Q: My target is a DNA-binding transcriptional regulator: MKQRPAPRESTDVAASLKMLSEALACLEAPGAVEAFLRDLCTPAELEAMSDRWRVVPLLVKGVPYREIHDLTQVSVTTIGRVARTLEHGAGGYAAALREQSSRPVESH

My starting binder is a 124-residue nanobody: QVQLVETGGGLVQPGGSLRLSCTASGFAFGVFWMNWVRQAPGKGLEWLSLIHTDEDYTSYADSVKGRFTISRDNAKNTLYLQMNSLQPDDTAVYFCARNSFMIDDDERFYLGHWGQGTQVTVSS

Computed backbone of the complex, before any changes:
């Protein structure tokens, strides 16, 4: 007797995330990406995401956690989470930083 | 998997030179600060040098300043150590290591992942 396969919730989430990722990847300009994020997210979600991104380059520059907090008003707990993601995550933050540095930058 | 692999060690006469390489894989090499550390026979670990994410900022221990030069090539995921004017007390296993972005109560030199090391022996 053959058991009926049950769909897995994690498999459904992965497929949905892939579709969302593909939609984002089609947007070519910062303005288009911003408009999409504003349609997709609440104001609170946008603020949380923007806060996390602000922390990333400061961590890479070696700014102490307390100074990052003072500059951004992001909690030390969240700064620590971003640090863990930089070190052990999926590599998305590092990829974004690499793309930004591959564009011409005037020397200071 | 995070990997750091050191190469370029060997036997050299006093006053000689060696260039060590450390090839990184499994992580975004270019966003991490990188270090060289050594361990002489029967001794503890000695930090030698640090390089930031770009090549313009470096730091050295007094014991090697002026003789050793740290550099990196982010396109090749490779860290280098040029060692000149080698002396017998430079004999050690040399490790490359990357900094952690995470902290604890002590904000001292914090190295989150290490290579297996390469042996450098300076002997006449």

Where do they meet?

A: On a mostly helical patch of the target. Numbering runs sequentially along each chain, without an antibody scheme. In the binder's CDR1 loop, V31 rests on target V60 and A94, and F32 on target E87, while W33 hydrogen-bonds to the target's V60 backbone and lies against K61 and G62.

In CDR3, S100 hydrogen-bonds to target E87. Binder F101 sits among target L59, V60, A83, L86 and E87, with backbone hydrogen bonds to Y65 and E87. Binder M102 covers target A83 and R84, and I103 meets target Y65. All structures and binding outcomes here are computed predictions, not measurements.

Q: F32I and I103R change the binder residues touching target E87 and Y65. What's the predicted effect on binding?

A: Negative, and strongly so. No reliable bound arrangement emerges. A charged arginine may suit the target's Y65 ring less than isoleucine does, but either replacement could be responsible.

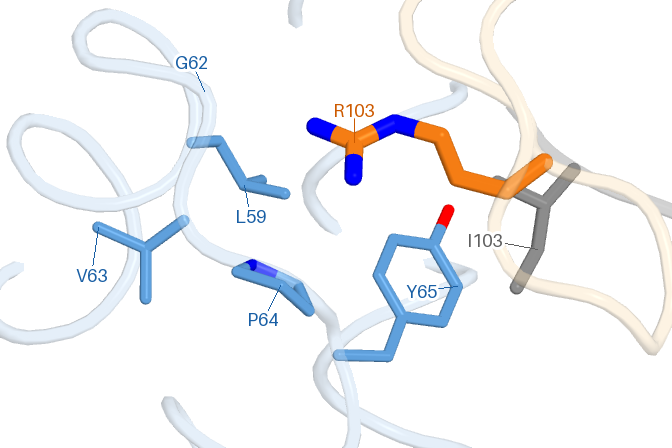
I103R near target P64 and Y65, with the old side chain gray, the new one orange and target residues blue. These views use one predicted model apiece and draw its polar contacts as dashes; the description keeps to bonds found in a majority of the models.

Q: Binder F32 and S100 contact target E87, binder R98 grazes it, and W33 lies along target V60 to G62. Is binding worse or better with F32Y, W33E, R98K and S100K?

A: Far worse in the prediction, with no convincing pose. Trading tryptophan's broad ring for a charged glutamate plausibly costs packing, though the other changes cloud that reading.

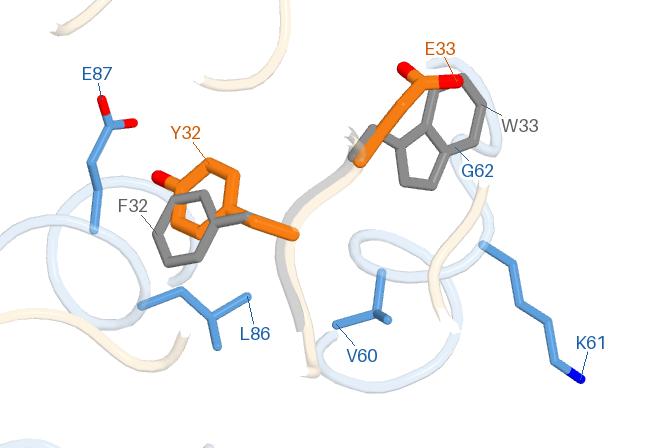
W33E and F32Y laid onto the earlier pose, near target V60, K61 and E87.

Q: R98F, S100Y, F101Y and I103F alter binder residues facing target E87, the hydrophobic patch around L59, and Y65. Which binds more strongly, this mutant or the start?

A: The start, by a wide predicted margin. The mutant cannot be placed confidently. Several new rings may crowd the loop, and Y101 brings a hydroxyl toward nonpolar surface.

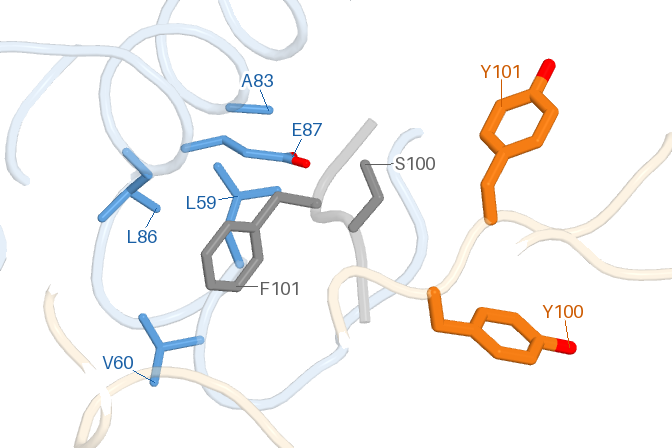
F101Y and S100Y laid onto the earlier pose, near target L59, L86 and E87.

Q: I'm thinking about T53N, S100Q, F101N and M102I. In CDR2, T53 brushes target V60; the others touch target E87, the hydrophobic patch and R84. Worth it?

A: Probably not; binding is predicted to fall sharply. No dependable pose remains, perhaps because small, polar asparagine cannot cover the patch as phenylalanine does.

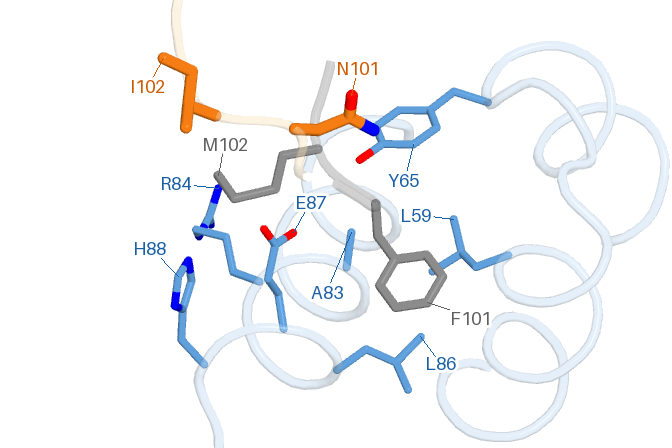
F101N and M102I laid onto the earlier pose, near target L59, A83 and R84.

Q: Binder W33 and T53 lie by target V60, F101 on the hydrophobic patch, and I103 on target Y65. Briefly, what should I expect from W33I, T53I, F101I and I103M?

A: Little effect on binding is expected, so the start stays. Binder I33 only grazes target V60, but I53 now packs there. I101 keeps target L59, A83 and L86, while M103 meets target P64 and Y65, with a backbone hydrogen bond to the latter. Binder E107 gains a salt bridge to target R66, and S100 loses its hydrogen bond. Gains seem to offset losses.

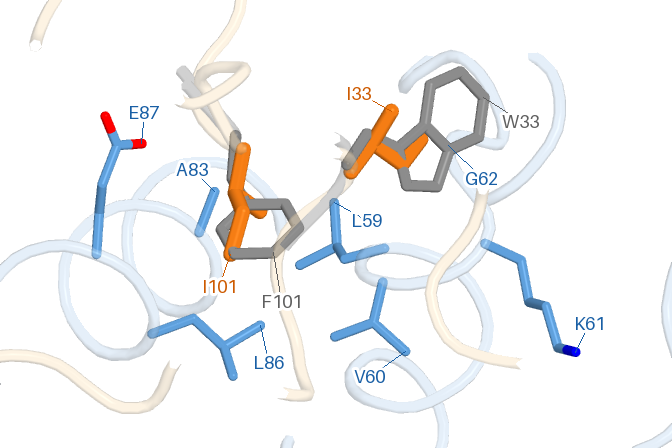
F101I and W33I near target L59, V60, K61 and L86.

Q: True or false: S100N and I103L, at the contacts with target E87 and Y65, make a weaker binder.

A: True, it is predicted to be much weaker, with no trustworthy pose. Both changes look mild, so the loop may be sensitive to extra bulk at 100 or altered branching at 103.

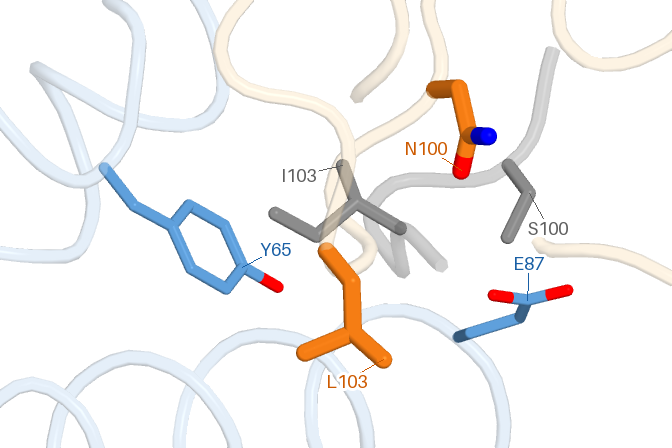
I103L and S100N beside target Y65 and E87.

Q: Binder V31 touches target V60 and A94, while F32, S100 and F101 surround target E87. How do V31I, F32Y, S100R and F101Y affect predicted binding?

A: Negatively, by a lot. The complex becomes uncertain. Arginine could in principle pair with target E87, but may be too long for serine's place; the added hydroxyls are suspects too.

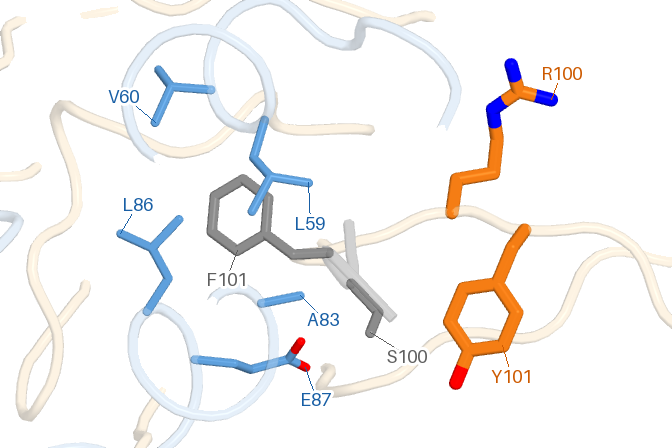
F101Y and S100R laid onto the earlier pose, near target V60, A83 and E87.

Q: Binder G30 has no lasting contact, V31 touches target V60 and A94, T53 skims V60, and M102 covers target A83 and R84. Worse or better with G30E, V31I, T53S and M102L?

A: Better, as modelled, and all four carry forward into the best design so far. Binder E30 forms a salt bridge with the target's R98, and binder E107 gains one with target R66. I31, S53 and L102 keep their predecessors' contacts. Adding charge pairs while preserving hydrophobic packing is a likely explanation, though no replacement is isolated.

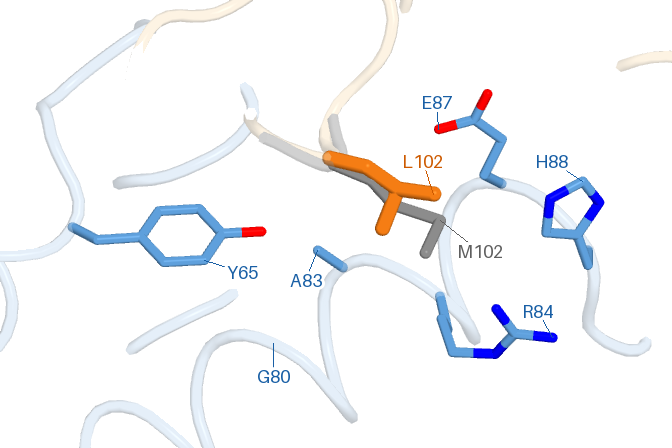
M102L near target A83, R84 and E87.

Q: In that design, binder E30 pairs with target R98, I31 touches target V60 and A94, binder R98 pairs with target E87, and F109 lies on target V63, P64 and Y65. How does a mutant with E30T, I31Q, R98K and F109Y rank against it?

A: The best design so far is predicted to bind far more strongly. The mutant has no clear placement. Threonine cannot make the salt bridge, and two hydrophobic contacts become more polar, which may compound the loss.

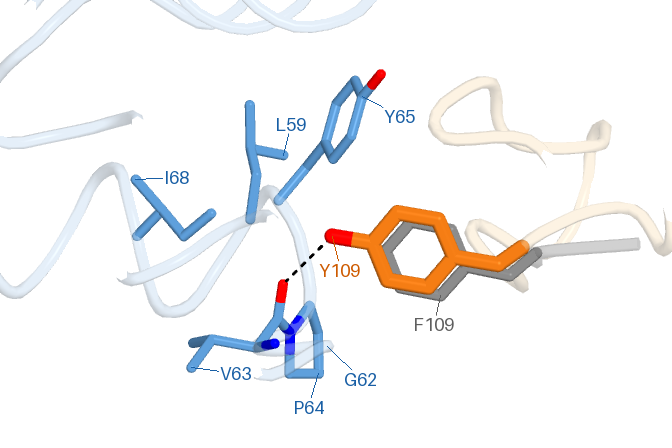
F109Y near target V63, P64 and Y65.

Q: Are F101R and F109Y worth making? The old rings cover the target's hydrophobic patch and its V63 to Y65 stretch.

A: Probably not; a steep drop in binding is predicted, and no pose is credible. Burying a charge against target L59 and L86 is the likelier problem, though F109Y may contribute.

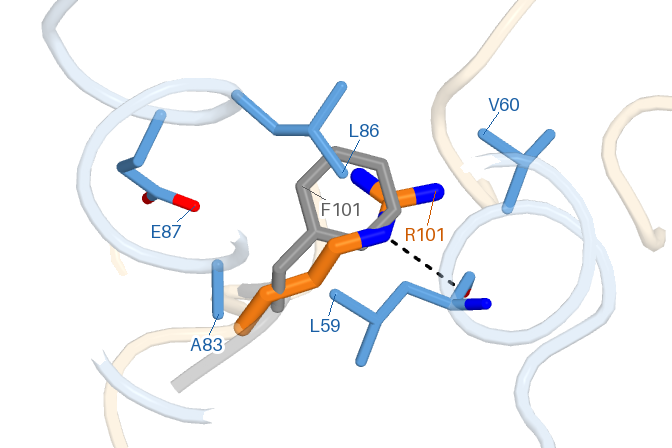
F101R among target L59, V60, A83 and L86.

Q: Binder R98 and E107 form salt bridges with target E87 and R66. In short, what is the expected effect of R98N and E107S?

A: They are expected to diminish binding. Neither new residue holds a contact. Binder I103 and F109 also leave target Y65, although D104 picks it up and L102 reaches target E87. The charge pairs may help position CDR3 as well as attract the target.

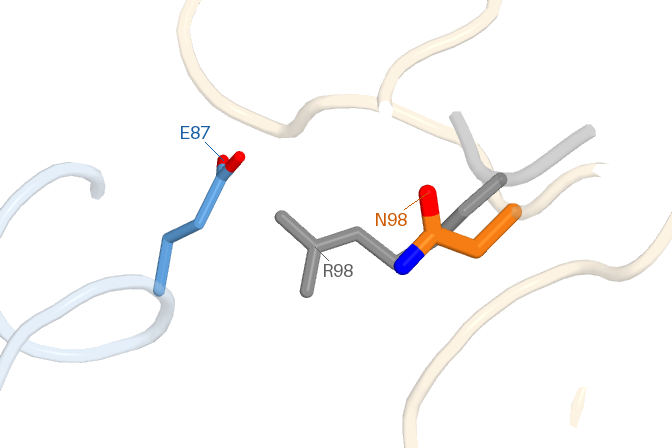
Binder R98N beside target E87.

Q: Binder I31 and F101 both touch target V60, while I103 and F109 share target Y65. True or false: I31T, F101K, I103P and F109Y weaken binding.

A: True, and greatly, by the prediction. Without a reliable pose I can only infer why: lysine puts charge on the hydrophobic patch, and proline may distort the loop.

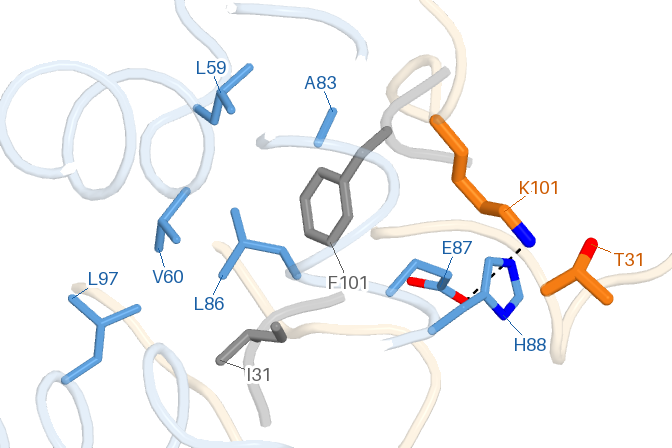
F101K and I31T near target L59, V60, L86 and L97.

Q: What about I31G, F32W, S100D and F101Y? I31 rests on target V60 and A94, and the other three contact target E87.

A: Negative, with a large predicted loss and no settled pose. Glycine gives up side-chain packing, and aspartate probably repels the target's E87.

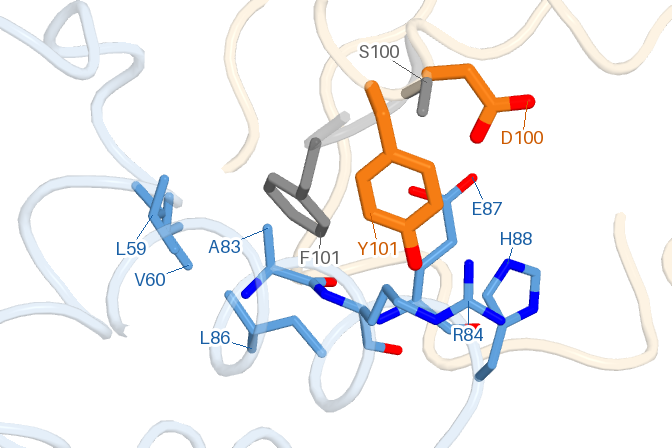
F101Y and S100D laid onto the earlier pose, near target A83, L86 and E87.

Q: Neither binder E55, in CDR2, nor N99, in CDR3, holds a steady target contact. Is binding worse or better with E55G and N99R?

A: Far better in the prediction, so both join the best design so far. G55 still has no lasting contact, and R99 merely brushes target L59 and G62, so contacts don't explain the gain. Loop shape or a more positive overall charge might matter.

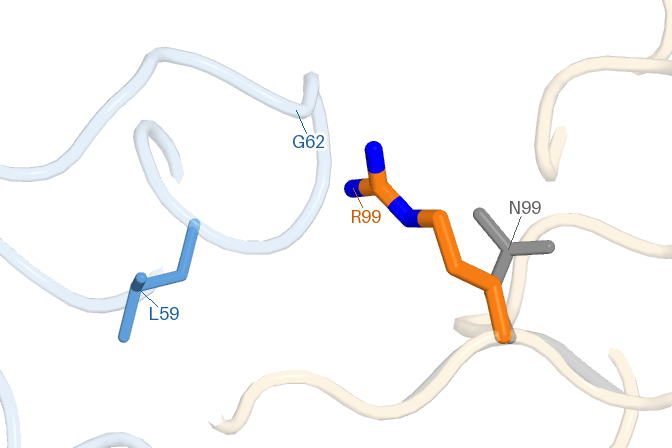
N99R near target L59 and G62.

Q: From there, rank F32T, R99S, S100D and L102K. F32 and S100 contact target E87, R99 skims target L59 and G62, and L102 covers target A83 and R84.

A: The best design so far has much stronger predicted binding, and the mutant's placement is unresolved. Like charges may be responsible, with D100 near target E87 and K102 near target R84.

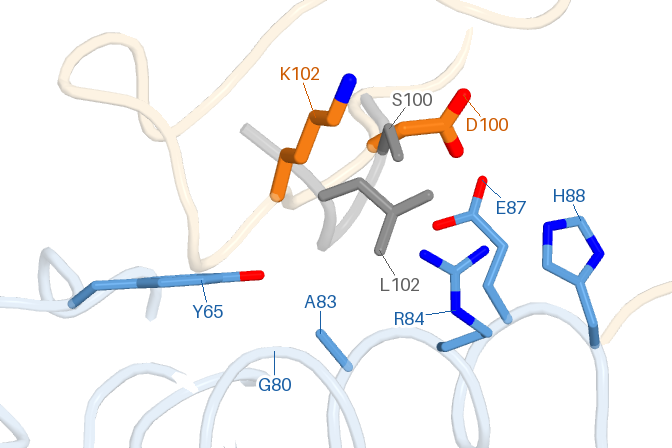
L102K and S100D laid onto the earlier pose, near target A83, R84 and E87.

Q: I'm considering S100P and I103L, where serine hydrogen-bonds to target E87 and isoleucine leans on target Y65. Worth it?

A: Probably not; binding is predicted to fall a long way. P100 only grazes target E87, and L103 loses its contact. The salt bridges from binder R98 and E107 disappear, and F109 leaves target V63, suggesting a disturbance across CDR3.

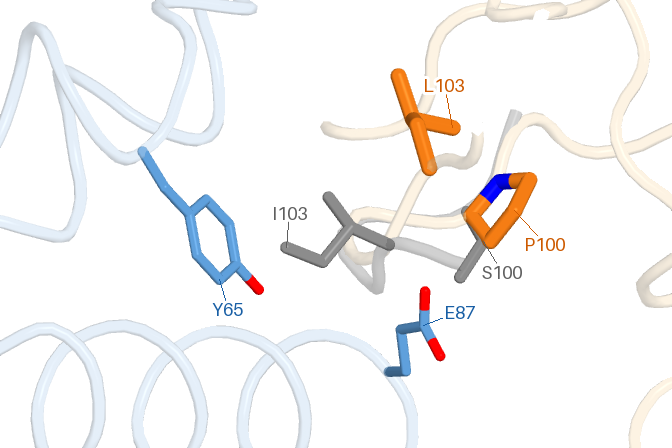
I103L and S100P beside target Y65 and E87.

Q: Binder S53 skims target V60, S100 bonds to target E87, L102 covers target A83 and R84, and F109 lies along target V63 to Y65. What's the short answer for S53T, S100R, L102K and F109W?

A: They are expected to diminish binding greatly. The pose shifts: T53, R100 and K102 only brush target V60, E87 and Y65 respectively, and W109 has no stable contact. Binder R98 and E107 lose their salt bridges, and F101 slips from target V60 toward E87. Added bulk and charge probably displace the loop.

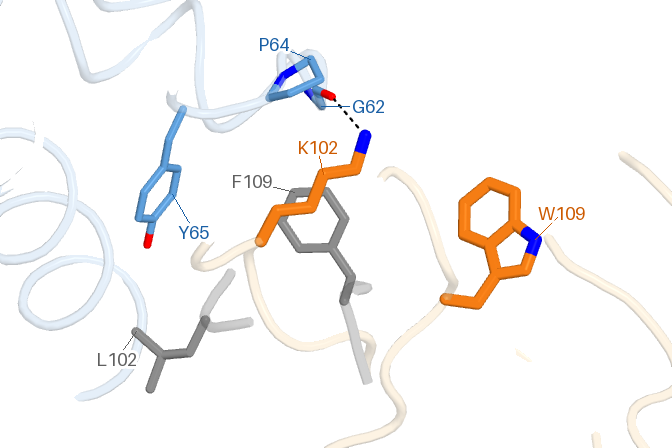
L102K and F109W near target G62, P64 and Y65, with the old binder laid onto the new pose.

Q: Which design is best overall?

A: The one carrying G30E, V31I, T53S, E55G, N99R and M102L, predicted to bind far better than the start: QVQLVETGGGLVQPGGSLRLSCTASGFAFEIFWMNWVRQAPGKGLEWLSLIHSDGDYTSYADSVKGRFTISRDNAKNTLYLQMNSLQPDDTAVYFCARRSFLIDDDERFYLGHWGQGTQVTVSS

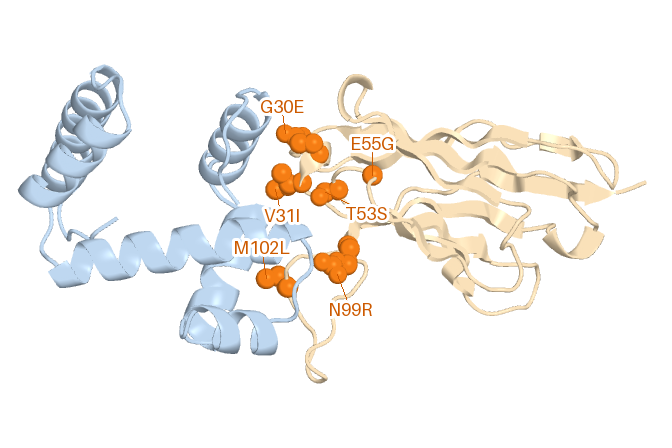
The whole final complex, target pale blue and binder pale orange, with side chains that differ from the start as orange spheres.

Q: So what does this target want from a binder?

A: The predictions favor a hydrophobic center, with binder F101 on target L59, V60, A83 and L86. Isoleucine is tolerated there in one combination, while every mutant with a more polar residue fares much worse. Around it, binder I31, F32, W33, L102, I103 and F109 supply nonpolar or aromatic packing.

They also favor complementary charges at the edges: binder E30 with target R98, binder R98 with target E87, and binder E107 with target R66. Binder G55 and R99 are favored together, for unclear reasons. Keep serine at binder position 100: every mutant replacing it falls sharply, though always alongside other changes. Its small size may matter more than its hydrogen bond, which one mutant loses at no net cost.

The predictions argue against charge or hydroxyls on the hydrophobic contacts, bulk or proline at 100, and like charges facing target E87 or R84.